Designing a minibinder against a YkgJ family protein

A mostly helical surface that mixes greasy and charged side chains poses a chemical problem: a binder has to cover the nonpolar groups without stranding a charge or facing it with one of the same sign. The surface here belongs to a YkgJ family cysteine cluster protein from Desulfobotulus, and the sequence shown may be a single domain of it. Every structure and outcome below is computed, and none has been measured.

Target: MPEDLFVNYRALVKRVDERLEEIRMQAGSHMVCSKGCDACCRHISVFAVEAFAMAKAMAALGEDEKASIRMRAEKAGPEDPCPLLNDGLCGLYEARPIICRTHGYPLLIQEEEEAFLDCCPLNFSGGLEKALPMSIALEPLNRMLVAVQGMFVKESGMEGVPERMTIAEVLLLSDIF

Starting design: DKEDDVDPDAIQMIARFAATLFKNGGDEEDFAEVEQLIKYYYALFGDSPEDLQAALDFYRSLVEKYFKARQ

Modelled complex:
Amino acid sequence: MPEDLFVNYRALVKRVDERLEEIRMQAGSHMVCSKGCDACCRHISVFAVEAFAMAKAMAALGEDEKASIRMRAEKAGPEDPCPLLNDGLCGLYEARPIICRTHGYPLLIQEEEEAFLDCCPLNFSGGLEKALPMSIALEPLNRMLVAVQGMFVKESGMEGVPERMTIAEVLLLSDIF
Amino acid sequence: DKEDDVDPDAIQMIARFAATLFKNGGDEEDFAEVEQLIKYYYALFGDSPEDLQAALDFYRSLVEKYFKARQ
Repeated sequence: MPEDLFVNYRALVKRVDERLEEIRMQAGSHMVCSKGCDACCRHISVFAVEAFAMAKAMAALGEDEKASIRMRAEKAGPEDPCPLLNDGLCGLYEARPIICRTHGYPLLIQEEEEAFLDCCPLNFSGGLEKALPMSIALEPLNRMLVAVQGMFVKESGMEGVPERMTIAEVLLLSDIF
Repeated sequence: DKEDDVDPDAIQMIARFAATLFKNGGDEEDFAEVEQLIKYYYALFGDSPEDLQAALDFYRSLVEKYFKARQ
């Protein structure tokens, strides 16, 4: 995969991570998310652009680690833990898709004419009354990611690229990378 | 048509979105959709209405040049 196909995705991830760091600094002890917390890790589907970025990161792992991840991916169904988890640690932590980075943070959700905050219960355990300025607006984030995905597909020239792939599907495609 | 007041990351992202549409023959509805994405970007990450307006002005200048070049 040419490196420039990921420029927009990397820019979005970088900006999201910067916002998440701002939130962590403002929230202090209200945010407990860290590498090693697996409370929200589920076997999910990700956009193709996220999948290919993860596959690229997978290719850089040592052969024993790749083999271990592939064995878990081959056995992983939709109700099983994420196949990247090993002893509570994500095998591709630095290459996490957007949802894995943001899911624990206060998300501002607009449904119809209502707005509310949703957050991992381990965070802001005293209540969400002051979390609004420390939130991420979900719909704008999803719209940005959909746009980045669309540009990735257009610029790649690939046909038949599924919009989304499960983590297991991604990890088994990385045989070639 | 100065980029002085626009976040460098926003400038780069806007330019890539526009370039993709320029390359693929985007129409006015495509460019209007990107304009909405700029508003979403600043809803997520921006600090001020002035920054949003500068980004919109920058983007609109790119689109104007694109359509002028096609005529």

The 71-residue binder meets the target with two helices. Helix 1 lies against target residues including N8, V148 and M151, while helix 2 lies against others including R15, P140 and R143. Both reach the target's M144. Each round makes one or more substitutions in the binder and compares the variant with the running best, which at first is the starting design.

1. Does F17V make this design a better binder in the predictions? Result: No, it is predicted to be about the same, so the starting design stays. On helix 1, the F17 ring touches the target's N8, M144, V148 and M151, whereas the smaller valine reaches only M151. The binder's M13 also loses target A11, and its T20 loses target M151. The contacts do not explain why so much can go at no evident cost.

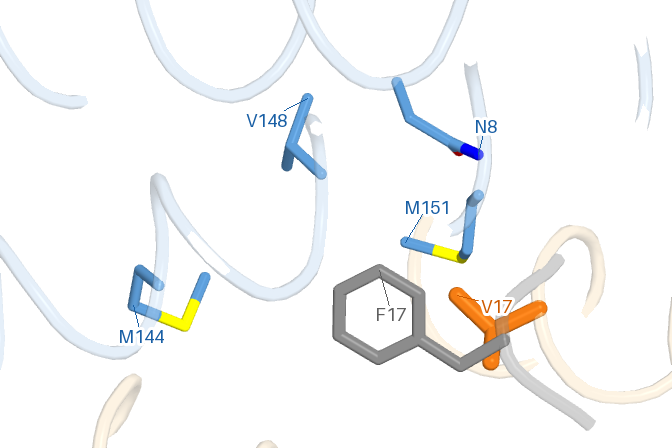
F17V with target N8, M144, V148 and M151, showing the old side chain in gray, the new one in orange and the target's residues in blue. Only one of the repeated predictions is pictured each time, with dashes for its possible hydrogen bonds; a bond that most other predictions lack is treated as absent in the text.

2. True or false: the L44V variant is predicted to outperform the running best in binding the target. Result: True, and L44V is carried forward. The leucine on helix 2 lies against target A137, P140 and L141, and valine keeps the last two. Elsewhere, the binder's F45 gains target M144, while its T20 gains a hydrogen bond to target N8 and a contact with E155. The shorter side chain may let the binder settle more closely against the surface.

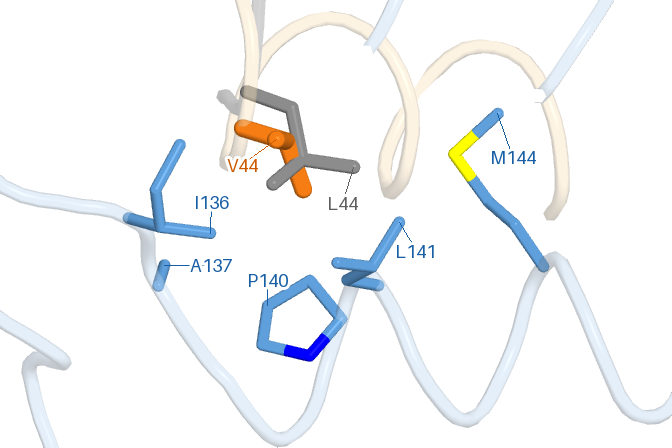
L44V beside target I136, A137, P140, L141 and M144.

3. Should Y40E be kept in a search for higher predicted affinity? Result: No, it seems to undermine modelled binding and is dropped. Y40, on helix 2, rests against target P140, R143 and M144. Glutamate keeps the first two and forms a salt bridge with R143, but loses M144. An exposed charge pair competes with water, so it probably repays less than a broad ring covering proline and the hydrocarbon stretch of arginine.

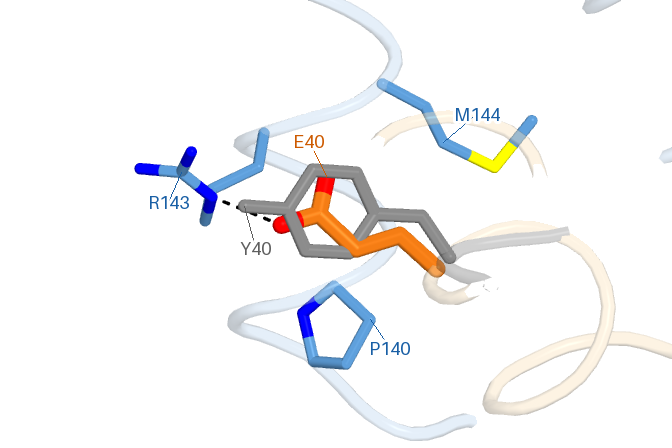
Y40E with target P140, R143 and M144.

4. Does T20Y+L37I improve the binder's predicted hold on the target? Result: Yes, it does, and both substitutions join the running best. On helix 1, Y20 keeps target M151 and reaches K154, giving up threonine's hydrogen bond to N8 and its contact with E155. On helix 2, I37 keeps target A147 but loses M144. The binder's F17 gains target A147 and its D9 forms a salt bridge with target K14, although its K23 loses one with E155 and its D7 comes near the like-charged target E18. A ring is well suited to lying along methionine and lysine chains, but neither substitution can be credited alone.

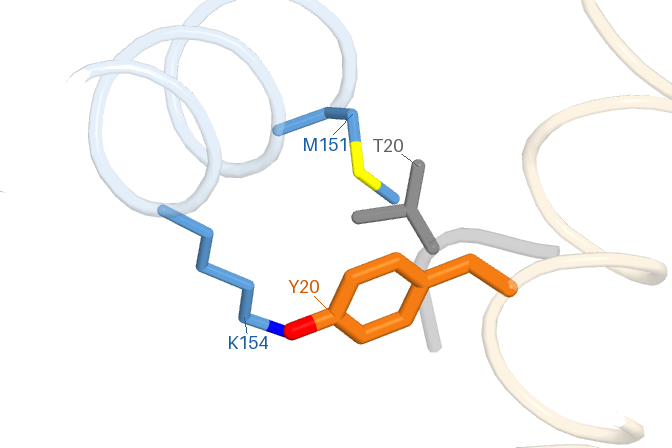
T20Y with target M151 and K154, the old binder laid onto the new pose.

5. True or false: F17V, made in the present running best, is expected to strengthen binding. Result: False, the variant is predicted to underperform, and F17 stays. The ring now touches target A147, V148 and M151, while valine makes no lasting contact at all. The binder's Y20 also loses target K154. In round 1, valine still reached M151, which suggests that the cost of shrinking this side chain depends on how its neighbours seat the helix.

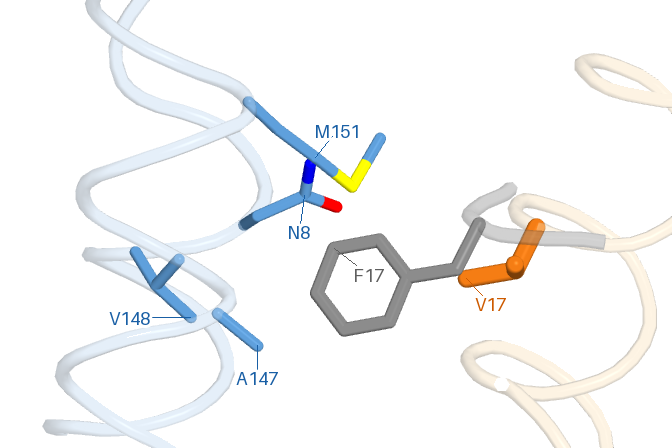
F17V among target N8, A147, V148 and M151.

6. Should D9E+A10D be adopted on the strength of predicted binding? Result: No, the pair seems to weaken it and is set aside. On helix 1, D9 has a salt bridge with target K14, but the longer E9 loses this and sits near the negative target E18. A10 touches target R15, and D10 turns that contact into a salt bridge. One charge pair thus replaces another, with repulsion added. That may account for the loss, though this round cannot divide it between the substitutions.

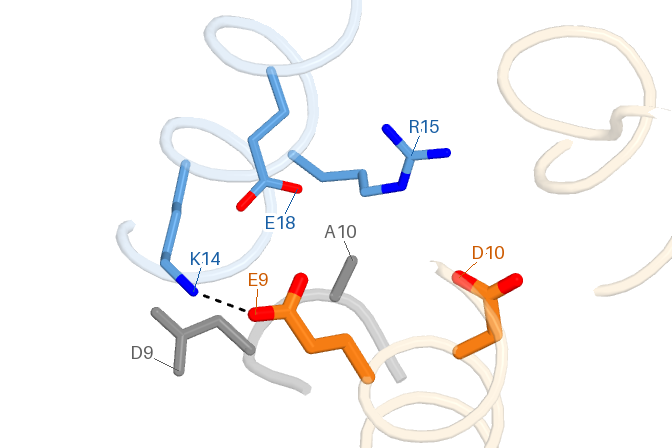
D9E+A10D near target K14, R15 and E18, the old binder laid onto the new pose.

7. Does M13F make for a better binder in the model? Result: No, predicted binding is about the same, so M13 remains. This helix 1 methionine touches target N8, whereas phenylalanine lies against M144 and V148. The binder's R16 picks up the contact with N8, and its D7 is no longer close to target E18. The changes look attractive chemically, and the contacts leave it unclear why they bring no gain.

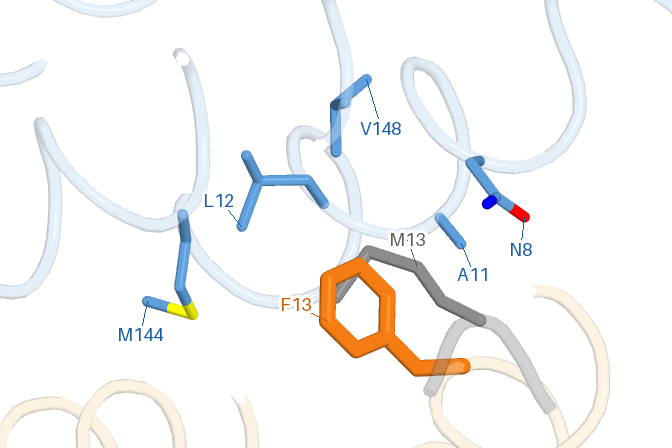
M13F with target N8, A11, L12, M144 and V148.

8. True or false: the Y40E+V44F variant would beat the running best in predicted binding. Result: False, it would fall far behind, and neither substitution is kept. E40 forms a salt bridge with target R143 but loses P140. F44 keeps target L141 and M144 and reaches I136 and A137, yet it too loses P140. The binder's A43 also leaves that proline, and its I37 leaves target A147. Helix 2 appears to be displaced, and new contacts elsewhere, including a salt bridge from binder D47 to target R15, do not compensate. Either substitution could be responsible.

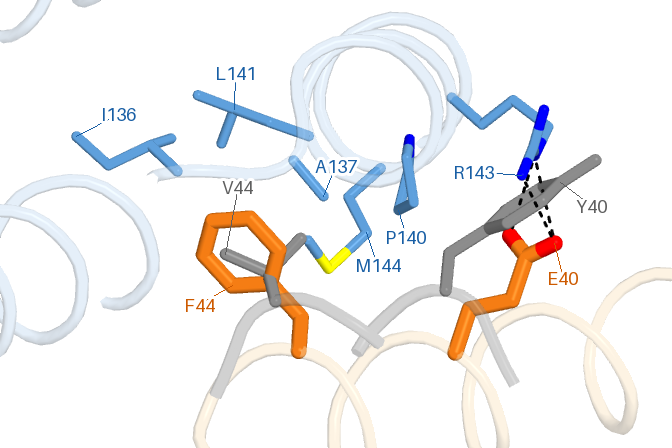
Y40E+V44F with target I136, A137, P140, L141, R143 and M144.

9. Should Y40E alone go into the present running best to raise predicted affinity? Result: No, it seems to undermine modelled binding severely, so Y40 stays. Glutamate touches target P140 and R143, as tyrosine does, and adds a salt bridge with R143. Since the partners are unchanged, the likely loss is in how well the side chain covers them. Y40E is enough for a large drop by itself, so round 8 gives no separate verdict on V44F.

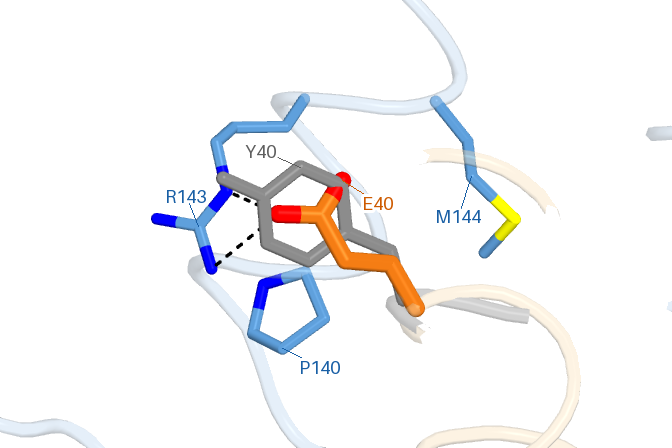
Y40E alongside target P140, R143 and M144.

10. Does D47G make the design a stronger binder by prediction? Result: Yes, it does, and D47G is carried forward. Position 47 lies in a loop, where neither residue keeps up any contact with the target. Elsewhere, the binder's D9 moves its salt bridge from target K14 to R15, and its D7 no longer sits near target E18. Its I37 regains target M144, while its F17 loses V148. The benefit appears indirect: glycine removes a charge and allows more backbone conformations, which may help the helices settle.

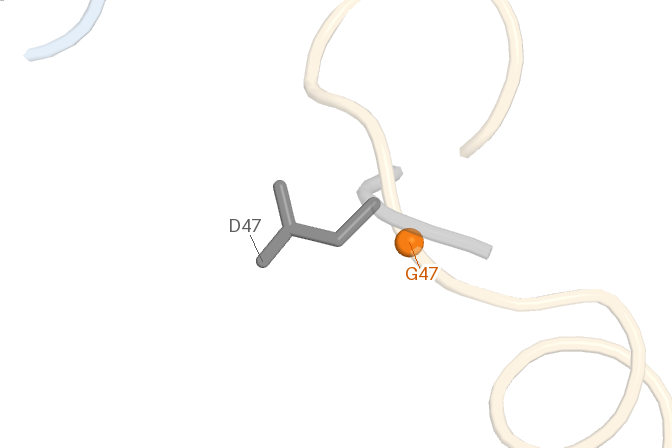
D47G, with no target residue close enough to be drawn.

11. True or false: the A10D variant is computed to bind better than the running best. Result: False, it is computed to bind far worse and is discarded. Neither alanine nor aspartate has a persistent target contact here. However, the binder's D9 loses its contact and salt bridge with target R15, and its I37 loses target M144, although F45 gains a backbone hydrogen bond to R15. A second acid beside D9 may disturb the local geometry. This also fits round 6, where D10 itself paired with R15 and the variant still fell behind.

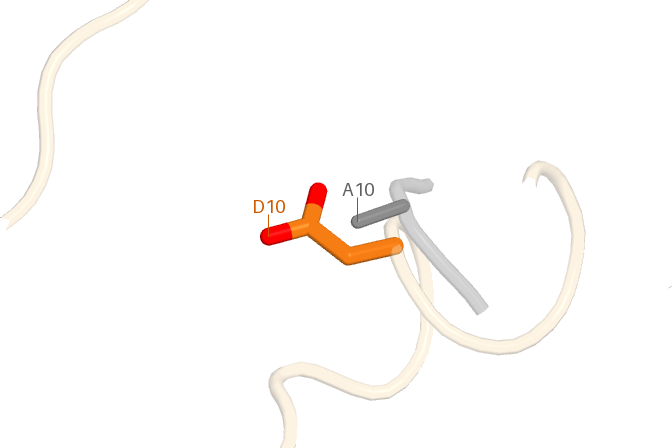
A10D, with no target residue near enough to appear.

12. Should I37V be taken forward for predicted affinity? Result: No, it seems to reduce modelled binding, so I37 is retained. Isoleucine sits against target M144 and A147, which valine, one carbon smaller, only grazes. The binder's D9 also loses its salt bridge with target R15. Its F17 gains target N8 and V148, and its Y40 gains M144, but these apparently do not make up for the looser fit.

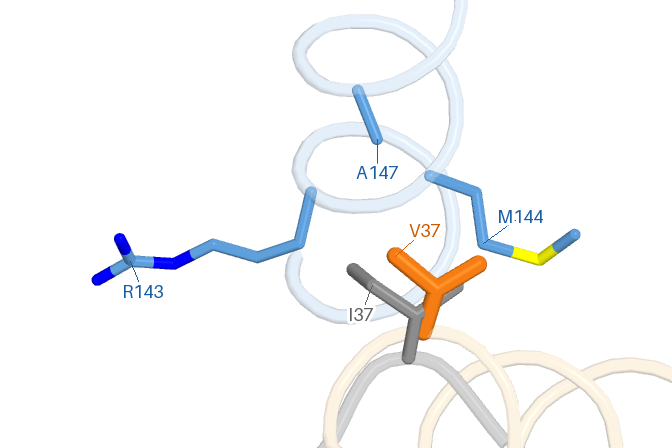
I37V with target R143, M144 and A147.

13. Does F45H improve this binder's predicted affinity? Result: No, it is predicted to be far worse, and F45 stays. This helix 2 ring nestles among target L12, R15, V16, R19 and M144, a pocket of nonpolar side chains and arginine stems. With histidine, the binder cannot be placed reliably, so there are no new contacts to interpret. A smaller, more polar ring is probably a poor match for that pocket.

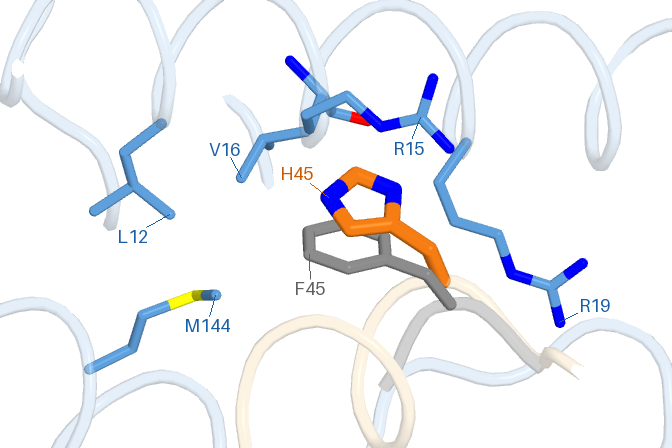
F45H with target L12, R15, V16, R19 and M144.

14. True or false: R16Y+F45Q would surpass the running best in modelled binding. Result: False, it would do far worse, and both substitutions are dropped. The binder's R16, on helix 1, normally lies against target V7 and N8, while F45 fills the pocket just described. The variant's position on the target is too uncertain to assign contacts. A polar residue at 45 is a plausible cause, given round 13, but the effect of R16Y is not isolated.

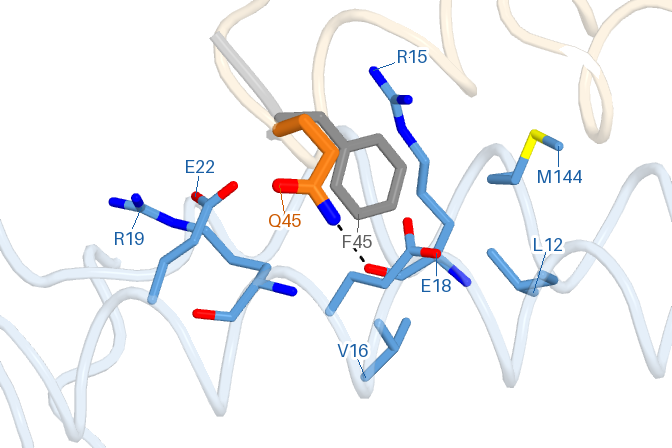
F45Q with target L12, R15, V16, E18, R19, E22 and M144.

15. Should Y40R be included to improve predicted binding? Result: No, it seems to weaken it greatly and is left out. Arginine touches target P140 and R143, as tyrosine does, but brings a positive charge next to R143. Repulsion may contribute, yet the oppositely charged glutamate also does poorly. The explanation that fits both is that this position favors a neutral ring over a flexible, charged chain.

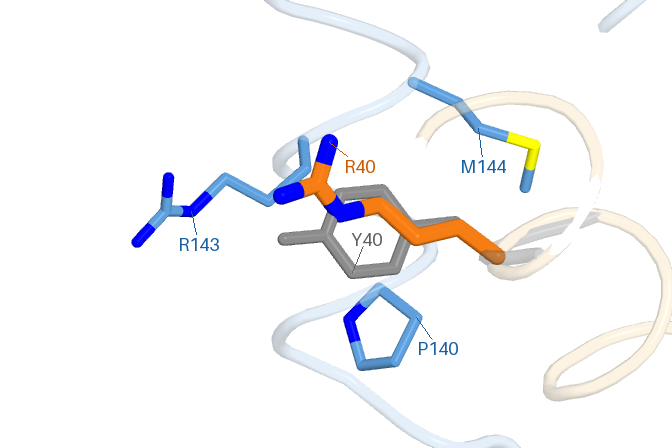
Y40R next to target P140, R143 and M144.

16. Does Y41F make this a better binder in the predictions? Result: No, it makes a worse one, and Y41 is kept. On helix 2, both rings lie against target R15 and M144, but phenylalanine lacks the hydroxyl and loses the hydrogen bond to R15. The binder's Y40 gains target M144 while its I37 loses it. Because the ring's own partners are unchanged, the missing hydrogen bond is the likeliest cause.

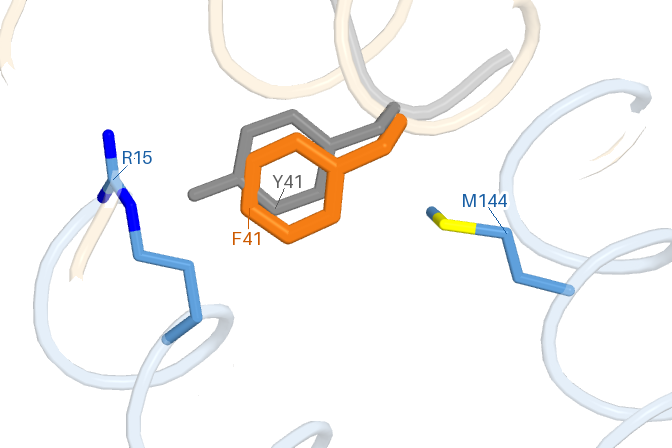
Y41F with target R15 and M144.

The best design overall comes from round 10 and carries T20Y+L37I+L44V+D47G. It is predicted to bind far better than the starting design, and its interface is modelled with confidence.

Final design: DKEDDVDPDAIQMIARFAAYLFKNGGDEEDFAEVEQIIKYYYAVFGGSPEDLQAALDFYRSLVEKYFKARQ

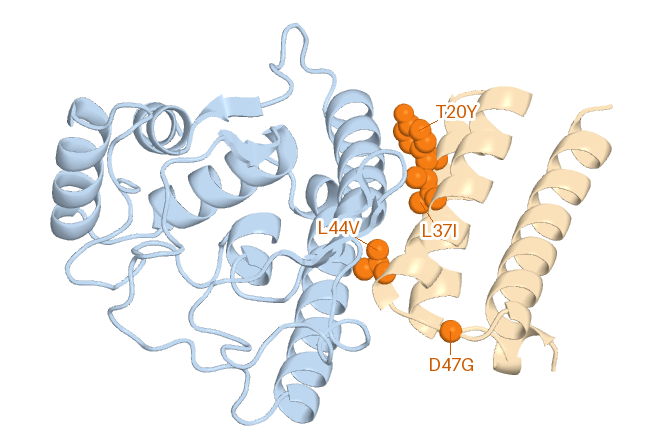
The whole final complex, with the target in pale blue, the binder in pale orange and the side chains that differ from the start as orange spheres.

Against this target, the predictions favor a well-fitted nonpolar face on helix 2, built around three aromatic residues of the binder. F45 fills the pocket at target L12, R15, V16, R19 and M144, Y40 covers P140 and R143, and Y41 adds a hydrogen bond to R15. Size matters beside them: valine does better than leucine at binder position 44, against target P140 and L141, while isoleucine does better than valine at 37, against M144 and A147.

On helix 1, the predictions favor keeping F17 against target A147 and M151. Y20, favored together with I37, extends the contact to target K154 and E155, and binder position 13 accepts methionine or phenylalanine. Polar contacts border this face, with binder D9 pairing with target R15, and binder K23 and N24 engaging target E155. In the loop, glycine is preferred to aspartate at 47. The changes to avoid are a charge of either sign at binder position 40, a polar residue at 45, aspartate at 10 and removal of the Y41 hydroxyl. A new salt bridge is not enough to justify a substitution here, especially when it costs an aromatic ring.